Antibody Fv variants against sulfurtransferase complex subunit TusC

The target was TusC from Gammaproteobacteria: MNTTTTPQDILILQRQAPYGSSIAREGLDFILTSAAYDQNLSVLFLTDGVFQLLTNQNSKAIGLKNHAGALEVLPLYDIENLYAVSEDLMERSINPSDILAGVNIINREQAKQLIEQHTKVIGF

The starting Fv, with its heavy (HC) and light (LC) chains each numbered sequentially, was: VH: EVQLVQSGAEVKKPGESLKISCKGSGYTFTKYLIGWVRQMPGKGLEWMGIINPRNGITRYSPSFQGQVTISADKSITTAYLQWSSLKASDTAMYYCARTRKDYSFLETDLWGQGTLVTVSS VL: DIVMTQTPLSSPVTLGQPASISCRSSQSLLWLDGVNDLSWLQQRPGQPPRLLIYEASNRYSGVPDRFSGSGAGTDFTLKISRVEAEDVGVYYCMQNTEAPLTFGGGTKVEIK

All structures and outcomes here came from computational modelling, so they are plausible predictions that no measurement has confirmed.

1. The replacement LC E98W, in CDR-L3, was predicted to be severely damaging compared with the starting design. The glutamate had formed a salt bridge with K65, on a target helix. With tryptophan there, the Fv could not be placed reliably on TusC, leaving no new contacts to interpret. A bulky aromatic ring may have been a poor fit for this charged spot. The starting design was kept.

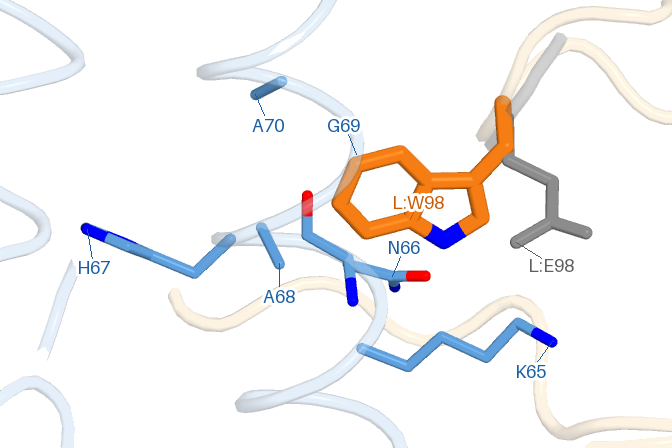
LC E98W overlaid on the earlier pose, with the old side chain in gray, the new one in orange and target residues K65 to A70 in blue. These views use one predicted model apiece and draw its polar contacts as dashes; the discussion ignores those that don't recur across predictions.

2. This round combined HC I57V in CDR-H2 with HC Y103P in CDR-H3, and the pair was predicted to be advantageous. The isoleucine had rested against target P75, whereas the smaller valine met both P75 and L76. The tyrosine had made no consistent contact, but proline settled against target L32, A35 and Y77. Nearby, HC F105 lost its packing with target V73 and Y77, and HC L106 traded a backbone hydrogen bond to Y77 for packing against it. Proline's rigid ring may have reshaped the loop, although neither replacement could be credited separately. Both were carried forward.

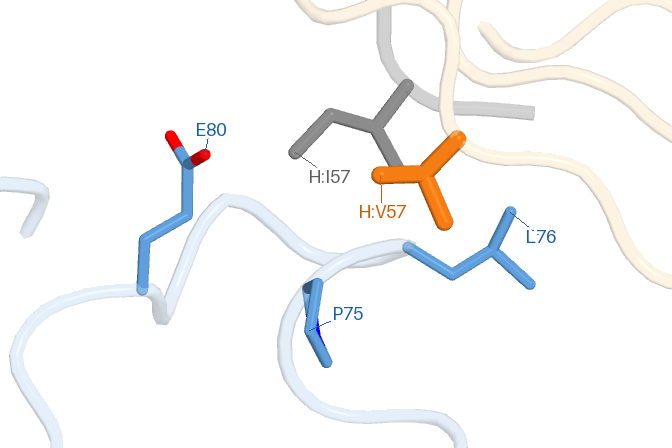
HC I57V beside target P75, L76 and E80.

3. HC L33F, in CDR-H1, was predicted to be damaging relative to the best design so far. Leucine had lain against target L76, and phenylalanine reached Y77 as well, but the Fv shifted on the target. HC R54 gained a salt bridge to target D38, while HC N52 lost its hydrogen bond to the target P75 backbone, and HC N55 and HC L106 came away from target E80 and Y77, respectively. Making room for the ring probably cost more than its extra contact returned, and leucine stayed.

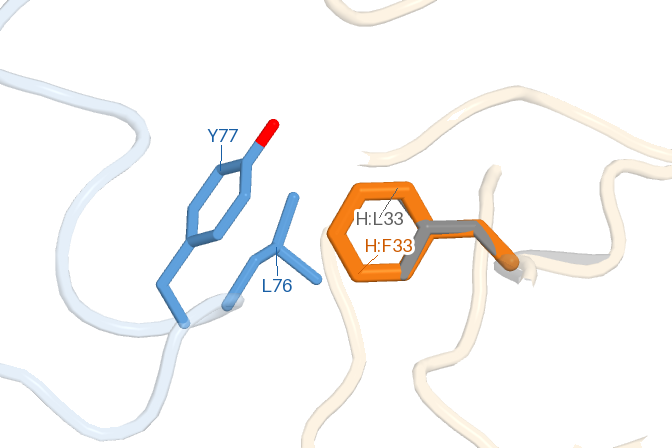
HC L33F with target L76 and Y77, the earlier binder superimposed on the new pose.

4. For HC N52V, in CDR-H2, the predicted effect was severely damaging. The asparagine had hydrogen-bonded to target D78 and to the backbone of P75 and L76, while also nestling against L76. The valine variant yielded no dependable model of the complex. Valine is similar in size but its side chain cannot form hydrogen bonds, which suggested that this polar network helped locate the loop on the target. Asparagine was retained.

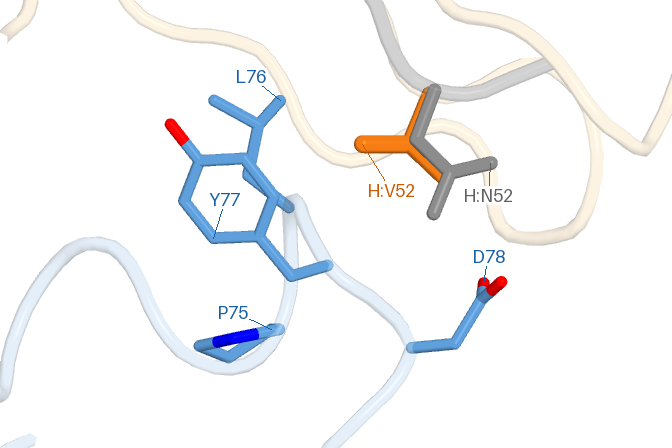
HC N52V placed on the earlier pose, with target P75, L76, Y77 and D78.

5. HC R54S, in the same loop, was predicted to be tolerated, with essentially no change. Arginine had leaned on target D78 and formed salt bridges with D78 and E80, whereas serine offered just a hydrogen bond to D78. A small polar group was apparently enough here, perhaps because salt bridges in contact with water often bring little net benefit. With no gain, the replacement was not carried forward.

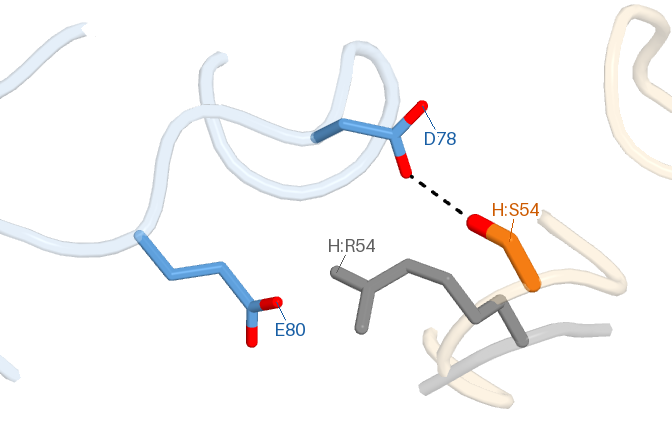
HC R54S near target D78 and E80.

6. The replacement HC L33V came out as severely damaging in the prediction. Where leucine had packed against target L76, valine only grazed it. Being a carbon shorter, valine probably could not reach far enough to fill this part of the hydrophobic interface. The best design so far kept its leucine.

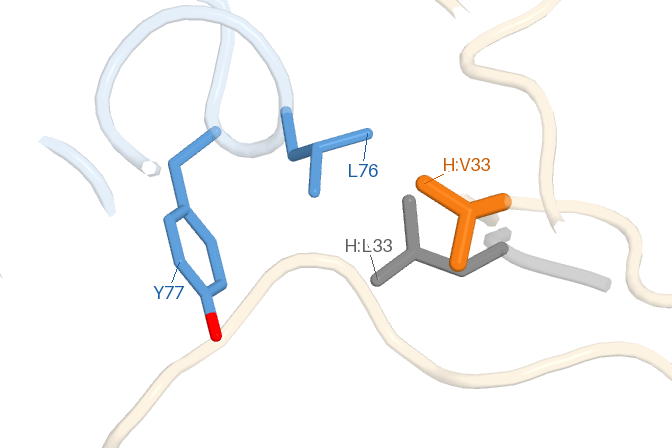
HC L33V shown with target L76 and Y77.

7. HC L33I was predicted to be damaging. Isoleucine made only glancing contact with target L76 and Y77 in place of leucine's packing on L76, and a new contact between LC L32 and target R25 did not compensate. Leucine and isoleucine have nearly the same volume but branch at different carbons, so the position seemed to depend on shape as well as hydrophobicity. Leucine again remained.

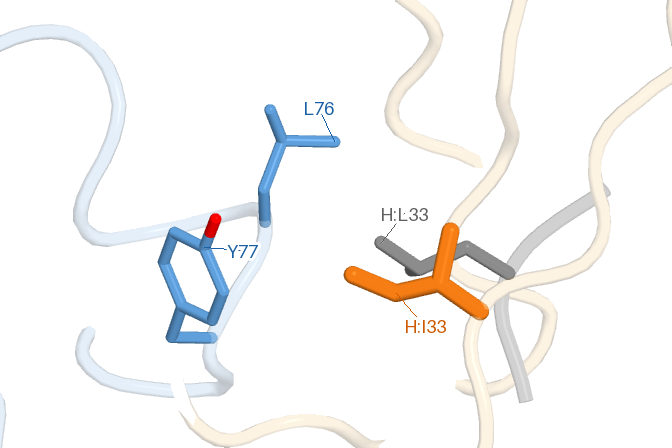
HC L33I alongside target L76 and Y77.

8. With HC D102T, in CDR-H3, the prediction was strongly advantageous. The aspartate had only brushed target A36 and Y77, while threonine hydrogen-bonded to Y77 through its backbone. Its neighbours gained packing too: HC K101 with target Y77, HC P103 with target T33 and HC F105 with target V73. In exchange, HC P103 and HC L106 stopped packing against Y77, and HC N52 lost its bond to the target P75 backbone. Removing a charge beside a largely nonpolar surface may have let the loop seat better. This became the best design so far.

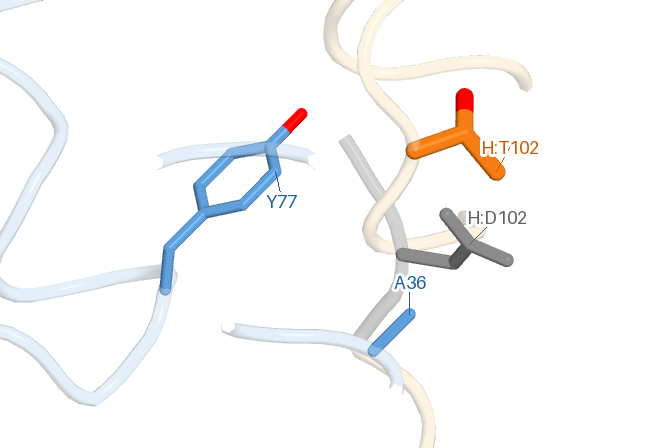
HC D102T with target A36 and Y77.

9. LC W31G, in CDR-L1, was predicted to be damaging. Tryptophan had covered target N66 and A70, and glycine made no lasting contact. Farther away, HC L33 left target L76 and LC Q27 lost its hydrogen bond to target K65. HC K101 gained a salt bridge to target D38, and a backbone hydrogen bond to target Y77 passed from HC L106 to HC F105. The broad ring probably helped steady the whole Fv against the helix, and it was kept.

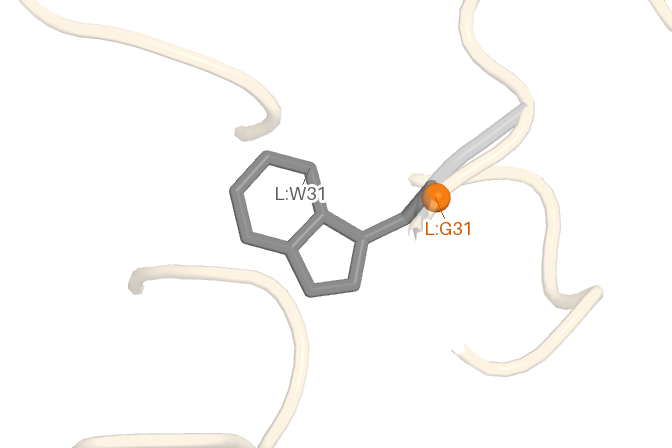
LC W31G with the earlier binder superimposed on the new pose and no target residue near enough to draw.

10. Modelling predicted HC L106Y, in CDR-H3, to be damaging. The leucine's backbone had hydrogen-bonded to target Y77; tyrosine instead pressed against target V73 and L76. HC F105 picked up target L32, but HC R54 lost its packing with target D78, LC Q27 its hydrogen bond to target K65, and LC L32 its contact with target N66. The larger side chain may have acted as a wedge, loosening contacts on both chains. It was not adopted.

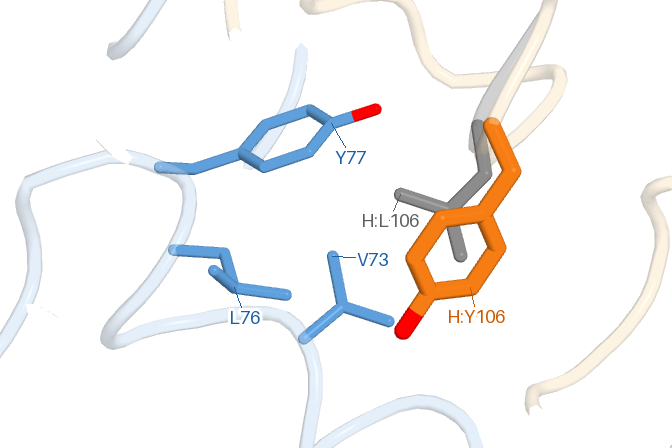
HC L106Y among target V73, L76 and Y77.

11. The CDR-L1 replacement LC L32Y was predicted to be damaging. Leucine had fitted against target R25, G63, N66 and H67. Tyrosine kept R25 and H67, added target L28 and hydrogen-bonded to H67, but gave up G63 and N66. The compact aliphatic fit was apparently worth more than the new hydrogen bond, and leucine stayed.

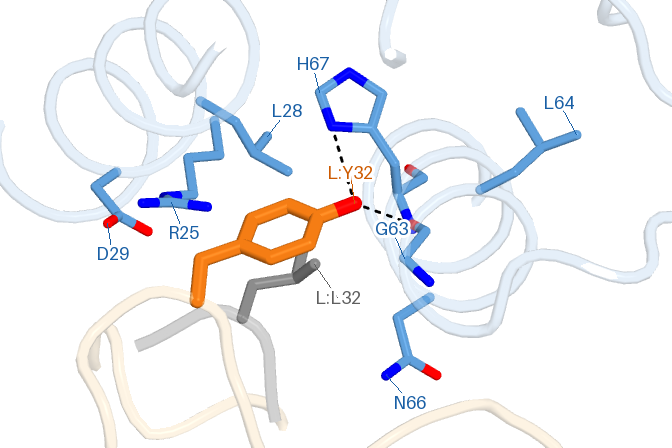
LC L32Y with target residues including R25, L28, G63, N66 and H67.

12. At the same position, LC L32W had a damaging predicted effect. Tryptophan lay against target R25 and L28 and lost the leucine's contacts with G63, N66 and H67. Both aromatic side chains had thus reached L28 at the expense of G63 and N66, suggesting that a large ring could not sit where leucine did. The best design so far was unchanged.

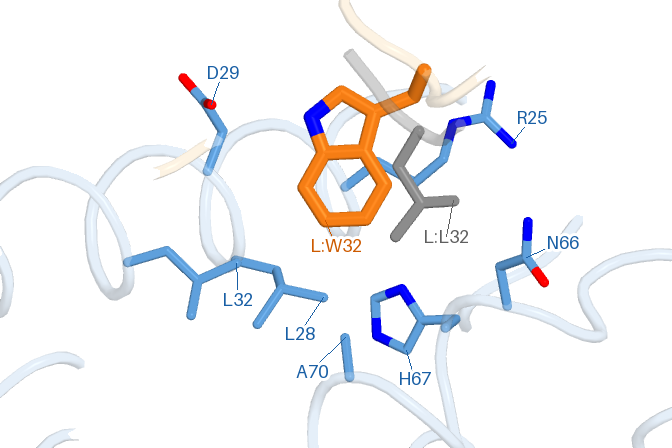
LC L32W with target residues including R25, L28, N66 and H67.

13. LC A99L, in CDR-L3, was predicted to be advantageous. Alanine had no stable contact with TusC, whereas leucine reached target V73. HC R59 exchanged its salt bridge with target E72 for a hydrogen bond to that residue's backbone and packing against L76. A backbone hydrogen bond to target Y77 also moved from HC L106 to HC F105. The longer side chain probably filled unused space beside the hydrophobic face of the helix, and it was carried forward.

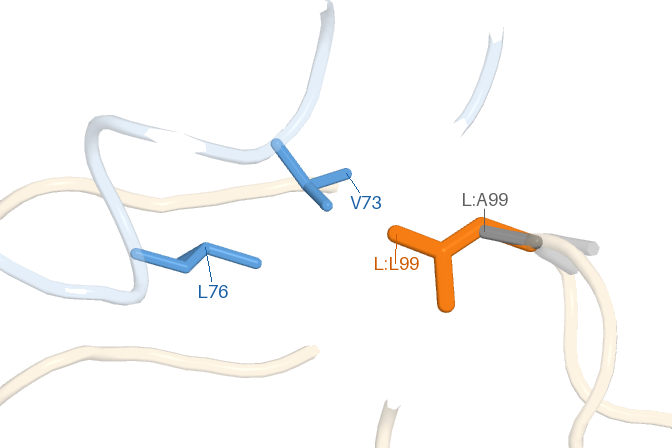
LC A99L next to target V73 and L76.

14. In this round LC E98D was predicted to be tolerated, leaving the design about level. Glutamate had formed a salt bridge with target K65, which the shorter aspartate scarcely reached. The bridge itself therefore seemed dispensable, and the trouble with tryptophan in round 1 more likely came from its bulk or the loss of negative charge. Glutamate was retained.

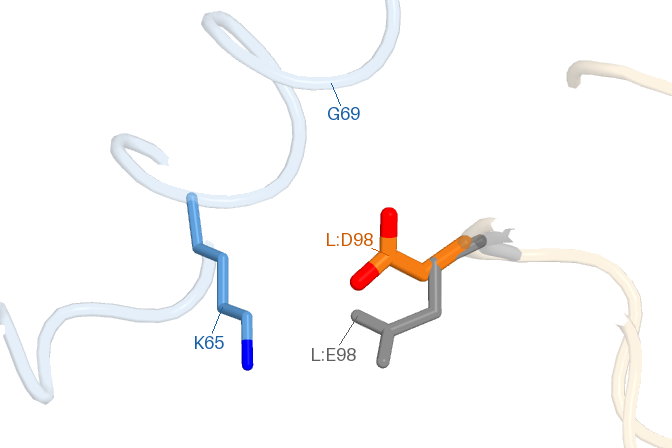
LC E98D near target K65 and G69.

15. For LC W31S, the prediction was damaging. Serine held no regular contact where tryptophan had spanned target N66 and A70. LC L32 gained target L28, but LC Q27 lost both target I62 and K65, and HC R54 no longer packed against target D78. As with glycine, a small residue seemed unable to replace the ring's flat surface, so tryptophan stayed.

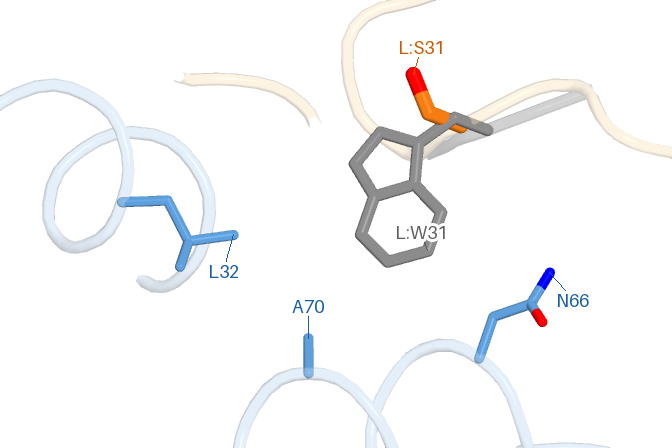
LC W31S with target L32, N66 and A70.

16. Made together, HC P103S and LC W31E were predicted to be damaging. Proline had touched target T33 and A36, and serine kept only T33. Glutamate abandoned the tryptophan's site on target N66 and A70 to lie against K65 in a salt bridge. Meanwhile LC Q27 lost target I62 and K65, and LC L32 lost target G63. The new charge pair apparently did not repay the lost packing, although the cost could not be divided between the replacements. Neither was kept.

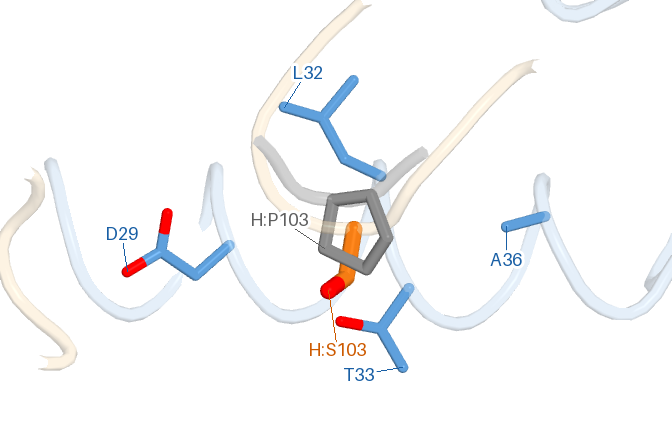
HC P103S with target D29, L32, T33 and A36.

17. The pairing of HC L106F with LC L32Y was predicted to be damaging. Phenylalanine met target V73 and L76 instead of Y77, and tyrosine again traded target G63 and N66 for L28 and a hydrogen-bonded contact with H67. HC P103 and HC F105 gained packing with target L32, the latter also with A70. However, HC F105 lost its backbone bond to Y77, and LC Q27 lost target I62 and K65. The result resembled rounds 10 and 11, though the phenylalanine's own effect was not isolated. Both leucines remained.

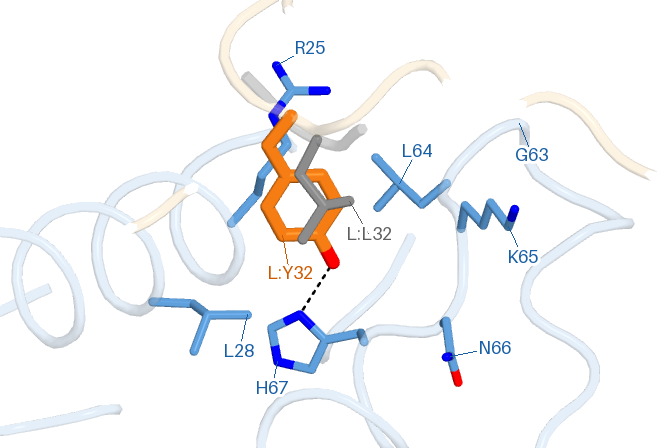
LC L32Y amid target residues including R25, L28, G63, N66 and H67.

The best design overall came from round 13 and carried HC I57V, HC D102T, HC Y103P and LC A99L. Together these were predicted to be strongly advantageous over the start, with a confidently modelled interface.

Its sequence was: VH: EVQLVQSGAEVKKPGESLKISCKGSGYTFTKYLIGWVRQMPGKGLEWMGIINPRNGVTRYSPSFQGQVTISADKSITTAYLQWSSLKASDTAMYYCARTRKTPSFLETDLWGQGTLVTVSS VL: DIVMTQTPLSSPVTLGQPASISCRSSQSLLWLDGVNDLSWLQQRPGQPPRLLIYEASNRYSGVPDRFSGSGAGTDFTLKISRVEAEDVGVYYCMQNTELPLTFGGGTKVEIK

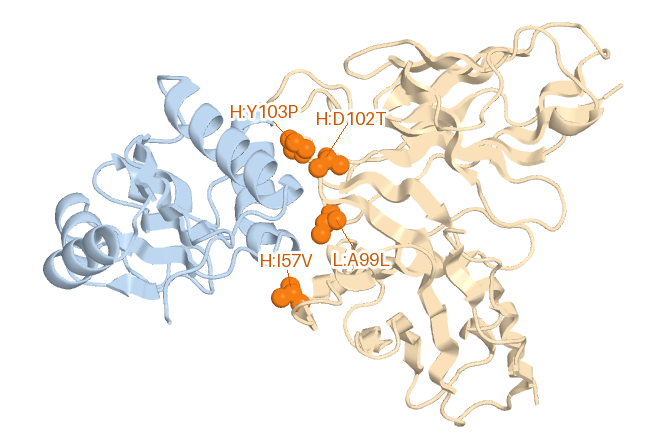
The whole final complex, with TusC in pale blue, the Fv in pale orange and side chains that differ from the start as orange spheres.

The predictions favored a binder that covered target V73, P75, L76 and Y77 with well-fitted hydrophobic side chains: leucines at HC 33, HC 106 and LC 99, supported by HC I50, HC V57 and HC F105. Beside that patch, they favored hydrogen bonds from HC N52 and HC N55 to the target backbone and to acidic D78 and E80. In CDR-H3, uncharged threonine was preferred to aspartate at HC 102, and proline at HC 103 lay against target T33 and A36, although that position was never varied alone. On the light chain, the preferred residues were a broad tryptophan at LC 31, over target N66 and A70, and a compact leucine at LC 32, against target R25, G63 and N66.

Individual salt bridges appeared less important, since serine at HC 54 and aspartate at LC 98 were tolerated. The choices to avoid, according to the predictions, were aromatic rings in place of the leucines at HC 33, HC 106 and LC 32, beta-branched residues at HC 33, valine at HC 52, small residues at LC 31 and tryptophan at LC 98.